# Nanobody mutations against toxin HigB-2

The target is toxin HigB-2 from Enterobacterales: MEYLEFIETSVFTRECKKLLTDDEYKEFQSYLLTDPEAGAVIVGTGGCRKIRWAKQDTGKSSGVRAIYYYYSTAGKLYLLLLYSKSEKDSLTNAEKAQLKAVVAGFKE

The starting nanobody, numbered sequentially: QVQLVESGGGLVQSGDSLRLSCTASGRIYDFFAVGWYRQAPGKRRELVADILLVGLKSYADSVKGRFTISRDNTKDTVYLQMNSLKPEDTAVYYCNALGLNLKDQYWGKGTQVTVSS

Predicted complex (target, then binder):
């Protein structure tokens, strides 16, 4: 298997420390390494994907959602946003367009 | 170039409220993240609150429940409502934005908030 580079935004890194343990994050990364296309494509974002990730048995946790972009030809996976399910249900068209602008910067 | 201008700082007593405003010279929702940092003398600058792309909000634990961030896109302004102020909230408060390219950061010049006991 080819090398896959995970690239976190500073925002993702910060939220990840709040929402996931180190072990939970390693498990999430391992899952995406095995199947980088597991997340559903968000139409209108230039190929961003949304994935739900269930936390390990913590008793209280609902899952988290991640928004990421898999640039397969570059071997890169951009981890953009991480949030709890209760914070956001769906994206508006304006928000999708903002994600598309972010993705455009990756493709040059 | 984007300019960020803060206002609303001042000297208040413990328990008082203040509202900070940050007005952008460009569209405020065209940032990956926009919000507030603060720096007290002799301490590192720390995140207070921000609004992320897609409208998500984040708060430092020390201000959660007391501070509220909001955005008015028609005025290109982000607000920080600071309730139940404490002396430890004394700092220079800076508006900050991260561009959609994830590289450019913009900082305001800061506004002083002083909370006396």
């Amino acid at each position: 298997m080819e090398y896959l580079e995970f690239i976190e935004t500073s925002v993702f890194t910060r939220e990840c420390k709040k929402l996931l343990t180190d072990d939970e994050y390693k498990e999430f990364q391992s899952y995406l390494l095995t199947d980088p296309e597991a997340g559903a494509v968000i139409v209108g974002t230039g190929g961003c994907r949304k994935i739900r990730w269930a936390k390990q048995d913590t008793g209280k946790s609902s899952g988290v959602r991640a928004i990421y972009y898999y640039y397969s030809t570059a071997g890169k996976l951009y981890l953009l946003l991480l949030y709890s399910k209760s914070e956001k249900d769906s994206l508006t068209n304006a928000e999708k367009a903002q994600l598309k602008a972010v993705v455009a910067g990756f493709k040059e | 170039q984007v300019q960020l201008v803060e206002s609303g700082g001042g000297l208040v007593q413990s328990g008082d409220s203040l509202r900070l405003s940050c007005t952008a010279s460009g569209r405020i929702y065209d940032f990956f993240a926009v919000g507030w940092y603060r720096q007290a003398p002799g301490k590192r600058r720390e995140l207070v609150a921000d609004i992320l792309l897609v409208g998500l909000k984040s708060y430092a634990d020390s201000v959660k429940g007391r501070f509220t961030i909001s955005r008015d896109n028609t005025k290109d302004t982000v607000y920080l409502q600071m309730n139940s102020l404490k002396p430890e909230d004394t700092a220079v408060y800076y508006c900050n934005a991260l561009g959609l390219n994830l590289k450019d950061q913009y900082w305001g010049k800061g506004t002083q908030v002083t909370v006396s006991s």

All structures and binding outcomes here are computational predictions, not measurements.

## Trial 1: D50Y, L53W

D50Y with L53W likely makes a poorer binder than the starting design. Binder Asp50 had a salt bridge with target Arg14, whereas Tyr50 packs there and hydrogen-bonds to Glu15. Trp53 extends its contacts to target Leu81 and Glu95. These additions may not repay the lost charge pair, and neither mutation is kept.

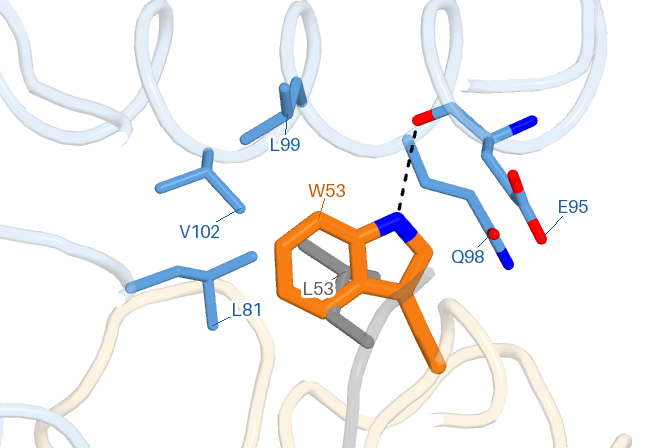
L53W near target Leu81, Glu95, Gln98 and Leu99, with the old side chain gray, the new one orange and target residues blue. Each close-up shows one of several predicted models, with close polar atoms joined by dashes; the description keeps to bonds found in a majority of the models.

## Trial 2: L100M

The predicted outcome of L100M is improved engagement of the target. This CDR3 side chain shifts from target Val102 to Gln98. Binder Tyr29 gains hydrogen bonds to Gln98 and the Ala94 backbone, and binder Val54's backbone also bonds to Gln98, so the benefit may be indirect. This becomes the running best.

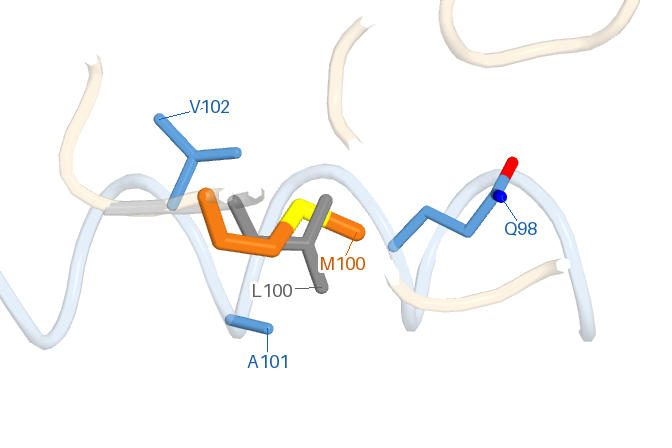
L100M near target Gln98, Ala101 and Val102.

## Trial 3: Y29V, A33F, V54Y

Should Y29V, A33F and V54Y be adopted, the target is expected to be held far more weakly. No reliable complex emerges. Valine cannot make Tyr29's side-chain hydrogen bonds, and the new rings may crowd target Val11 and the patch around Leu91. All are dropped.

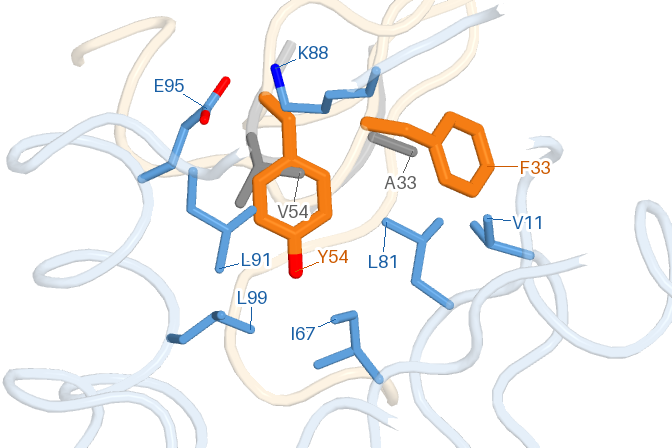
V54Y and A33F near target Val11, Leu81, Leu91 and Leu99.

## Trial 4: Y29T

Y29T renders the modelled binder much less sticky toward the target. Thr29 in CDR1 keeps the backbone hydrogen bond to target Gln98 but loses tyrosine's packing and side-chain bonds at Ala94 and Gln98. Binder Val54 also loses its bond to Gln98. This design apparently depends on that network, and Tyr29 stays.

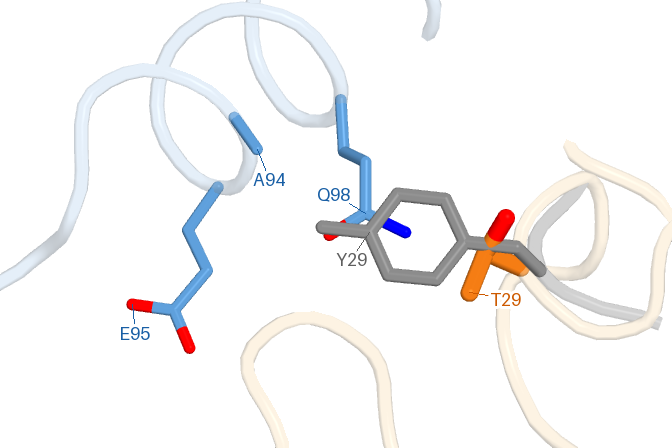
Y29T near target Ala94, Glu95 and Gln98.

## Trial 5: V54E, L56V, S58K

If V54E, L56V and S58K are applied, predicted binding drops sharply. The binder's placement becomes uncertain. In CDR2, Glu54 would bring charge to a largely hydrophobic patch, Val56 would have less reach toward target Tyr83, and Lys58 could repel target Lys18. None is kept.

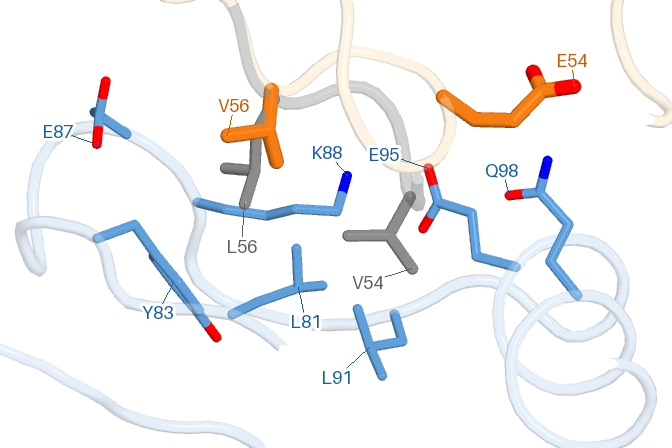
V54E and L56V, laid onto the earlier design's pose, near target Leu81, Tyr83, Leu91 and Glu95.

## Trial 6: Y29T, L52T, V54L

Y29T, L52T and V54L together likely make a better binder than the running best. Thr29 again keeps only its backbone bond. Thr52 moves from target Val11 to Leu81, and Leu54 also reaches Leu81 while retaining valine's packing partners. Since Y29T alone was costly, the CDR2 mutations plausibly compensate by filling this hydrophobic patch better. All three carry forward.

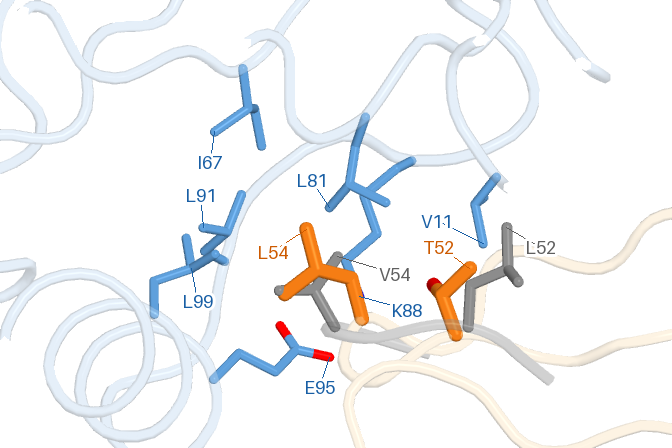
V54L and L52T near target Val11, Leu81, Leu91 and Leu99.

## Trial 7: D50Y, L54P, S58V

The computed outcome of D50Y, L54P and S58V is a large loss. No dependable pose is found. The mutations remove the charge that pairs with target Arg14 and the hydroxyl that bonds to Glu15 and Lys18, while proline may distort CDR2 beside target Lys88. The running best stands.

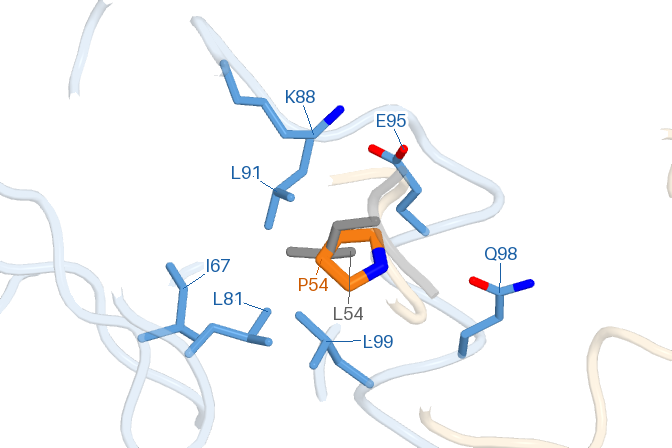
L54P near target Leu81, Lys88, Leu91 and Glu95.

## Trial 8: L54H, K57N, S58Q

With L54H, K57N and S58Q, the predicted hold on the target is far weaker. The model cannot settle on a complex. Binder Lys57 only grazed target Glu87, so likelier causes are polar histidine replacing a well-packed leucine, or glutamine being too long for Ser58's hydrogen bonds. All are discarded.

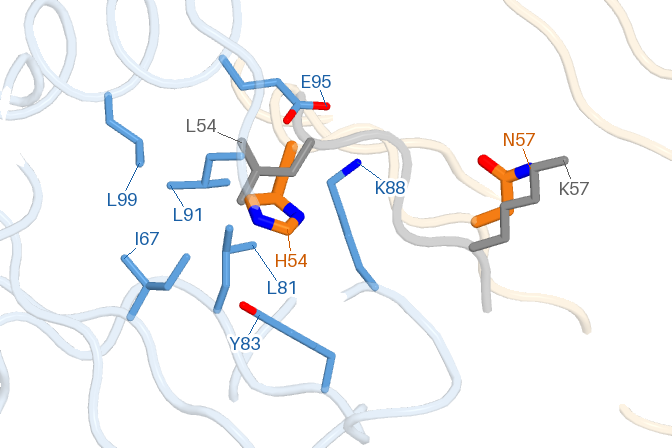
L54H and K57N near target Leu81, Tyr83, Lys88 and Leu91.

## Trial 9: A33V, M100L

A33V and M100L make the binder stickier in the prediction. Val33 packs against target Val11, which alanine scarcely reached. The restored Leu100 touches target Val102 but leaves Gln98, and binder Phe32 and Leu54 shed some contacts. Better cover of Val11 may explain the gain, though neither mutation is isolated here. Both join the running best.

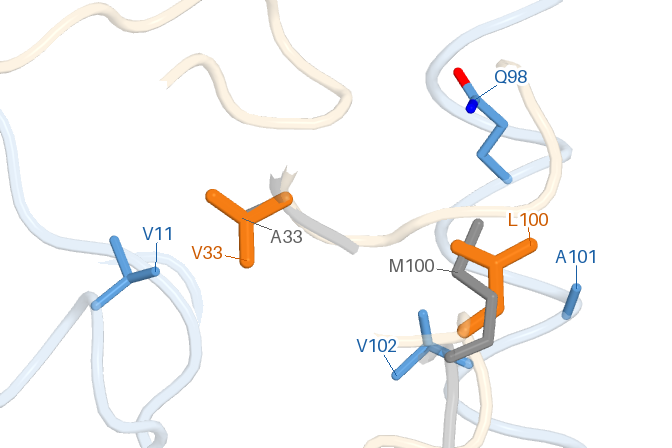
M100L and A33V near target Val11, Gln98, Ala101 and Val102.

## Trial 10: T52I, S58I, L102V

Applying T52I, S58I and L102V sends predicted binding far down. Ile52 adds contact with target Val11, and the binder's new Val102 keeps leucine's partners. Ile58 rests on target Glu87, giving up serine's hydrogen bonds to Glu15 and Lys18. That loss may contribute, as may binder Phe32 leaving target Thr9 and Leu80. None is retained.

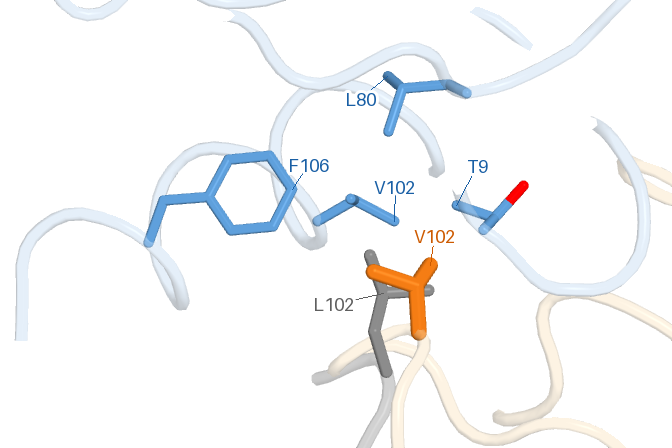
L102V near target Thr9, Leu80, Val102 and Phe106.

## Trial 11: L56G

L56G likely gives a poorer binder than the running best. Leu56 lay against target Tyr83 and Glu87, while glycine makes no lasting contact and may loosen CDR2. This single mutation suggests that the packing is useful, and Leu56 stays.

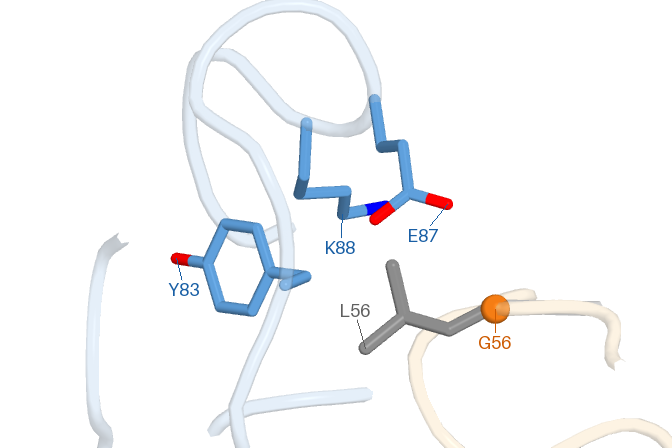
L56G near target Tyr83, Glu87 and Lys88.

## Trial 12: V33P

The modelled result of V33P is a large loss of engagement. Proline still touches target Val11, and although binder Leu102 leaves target Thr9, the contacts do not explain so large a drop. Proline's rigid ring and missing backbone NH may disturb the base of CDR1. Val33 remains.

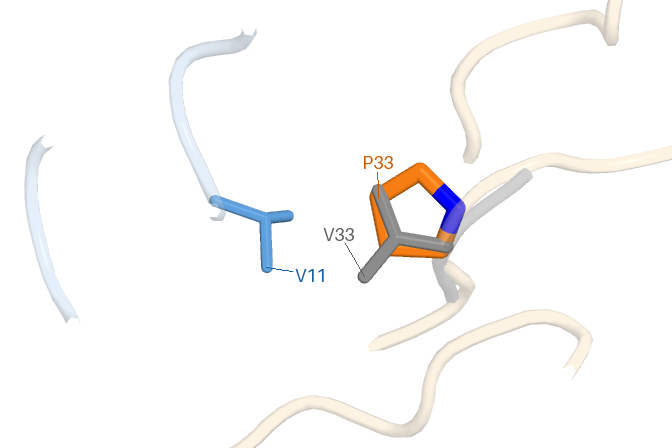
V33P beside target Val11.

## Trial 13: L54S, Y59L, L100I

Should L54S, Y59L and L100I be adopted, the target is predicted to be held much more weakly. Ser54 keeps the backbone bond to target Lys88 but abandons Leu81, Leu91 and Glu95. Leu59 loses the backbone bond to target Lys18. Ile100 adds contacts with target Gln98 and Ala101, apparently too little to compensate. The set is rejected.

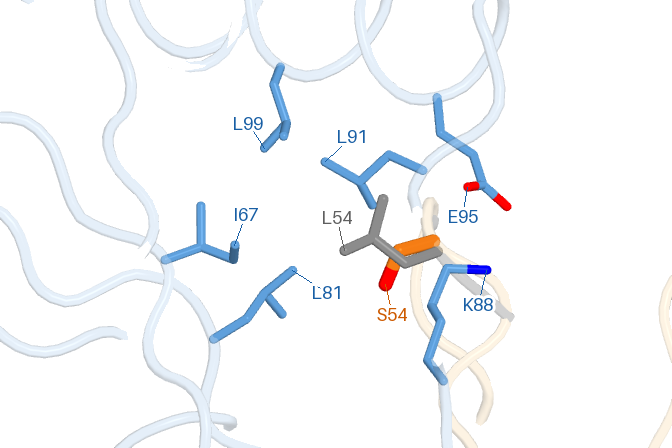
L54S near target Leu81, Lys88, Leu91 and Glu95.

## Trial 14: F32W, Y59E

F32W and Y59E leave the modelled binder less sticky. Trp32 retains target Thr9, Leu80 and Leu81 but trades Val11 for Val102. Glu59 only brushes target Lys18, losing the backbone bond without forming a salt bridge. Either change could be responsible, and neither is kept.

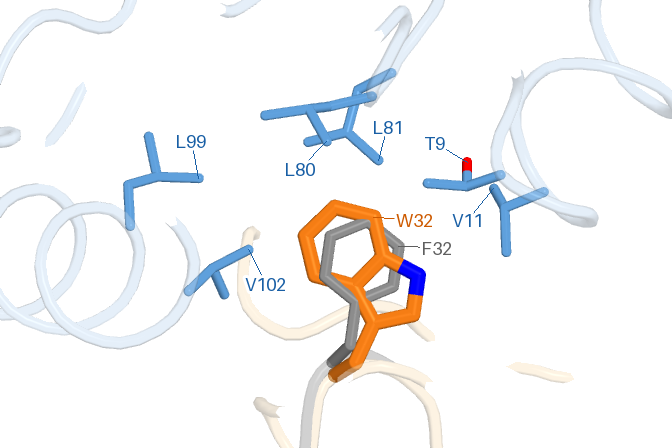
F32W near target Thr9, Val11, Leu80, Leu81 and Val102.

## Trial 15: L54F, L56M

If L54F and L56M are applied, computed binding falls steeply. Phe54 adds packing against target Lys88 and Leu99, and Met56 exchanges Glu87 for Leu81. However, binder Leu53 leaves target Leu99, and binder Ser58 loses its bond to Glu15. The bulkier ring may push CDR2 out of place. Both leucines stay.

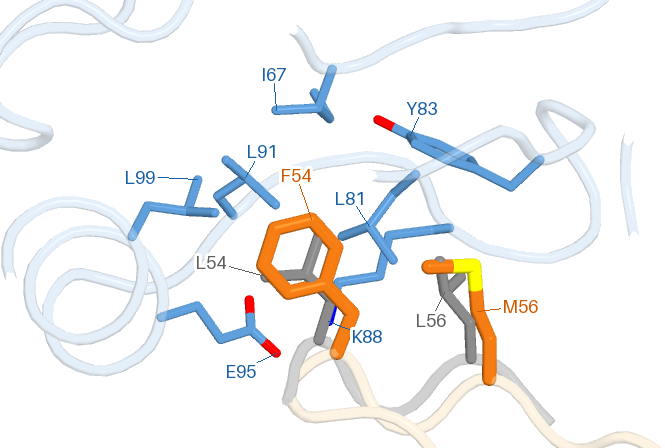
L54F and L56M near target Leu81, Tyr83, Leu91 and Leu99.

## Trial 16: T29Y, L102Y

T29Y with L102Y likely makes a far poorer binder than the running best. Tyr29 keeps the backbone bond to target Gln98 without recovering its earlier side-chain bonds. Tyr102 leaves target Val102 and reaches Ile7 and Tyr78, while binder Ser58 loses its bond to Glu15. The binder may have shifted to accommodate the rings. Neither is adopted.

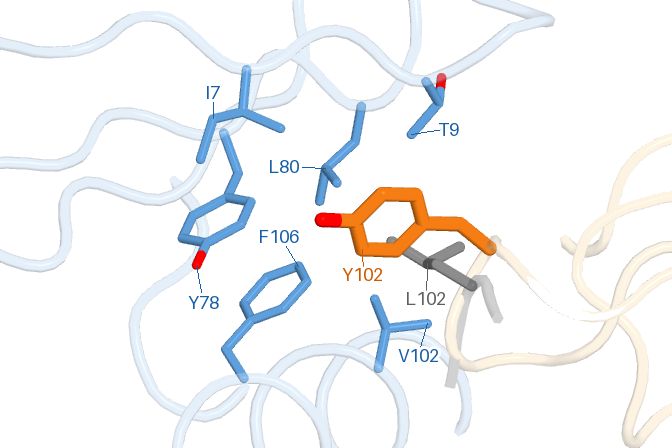
L102Y near target Ile7, Thr9, Tyr78, Val102 and Phe106.

## Final design

The overall best comes from trial 9. It differs from the start by Y29T, A33V, L52T and V54L, and has a confidently modelled interface and far better predicted binding.

Its sequence: QVQLVESGGGLVQSGDSLRLSCTASGRITDFFVVGWYRQAPGKRRELVADITLLGLKSYADSVKGRFTISRDNTKDTVYLQMNSLKPEDTAVYYCNALGLNLKDQYWGKGTQVTVSS

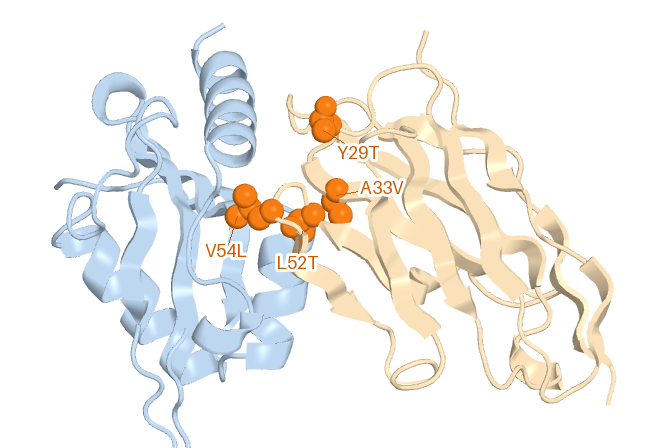
The final complex, with the target pale blue, the binder pale orange and side chains that differ from the start as orange spheres.

## What the target wants

The predictions favor moderately sized hydrophobic side chains over the target's nonpolar surface. Binder Phe32 and Val33 cover target Val11, while Phe32, Thr52 and Leu54 meet Leu81. Binder Leu53 covers target Leu99, Leu56 covers Tyr83, and Leu100 and Leu102 meet target Val102. Leucine suits position 54, where every variant with an aromatic, polar, charged or proline residue does worse, though always alongside other mutations.

The favored designs also preserve polar contacts. Binder Asp50 pairs with target Arg14, Ser58 bonds to Glu15 and Lys18, and Lys103 pairs with Glu108. The backbones of binder residues 29, 54 and 59 bond to target Gln98, Lys88 and Lys18, respectively.

The predictions argue against proline at 33, glycine at 56, and replacing Asp50 or Ser58. Extra aromatic bulk never accompanies an improvement, even when it adds contacts. Positions 29 and 100 appear to depend on context: Thr29 is costly alone but acceptable beside Thr52 and Leu54.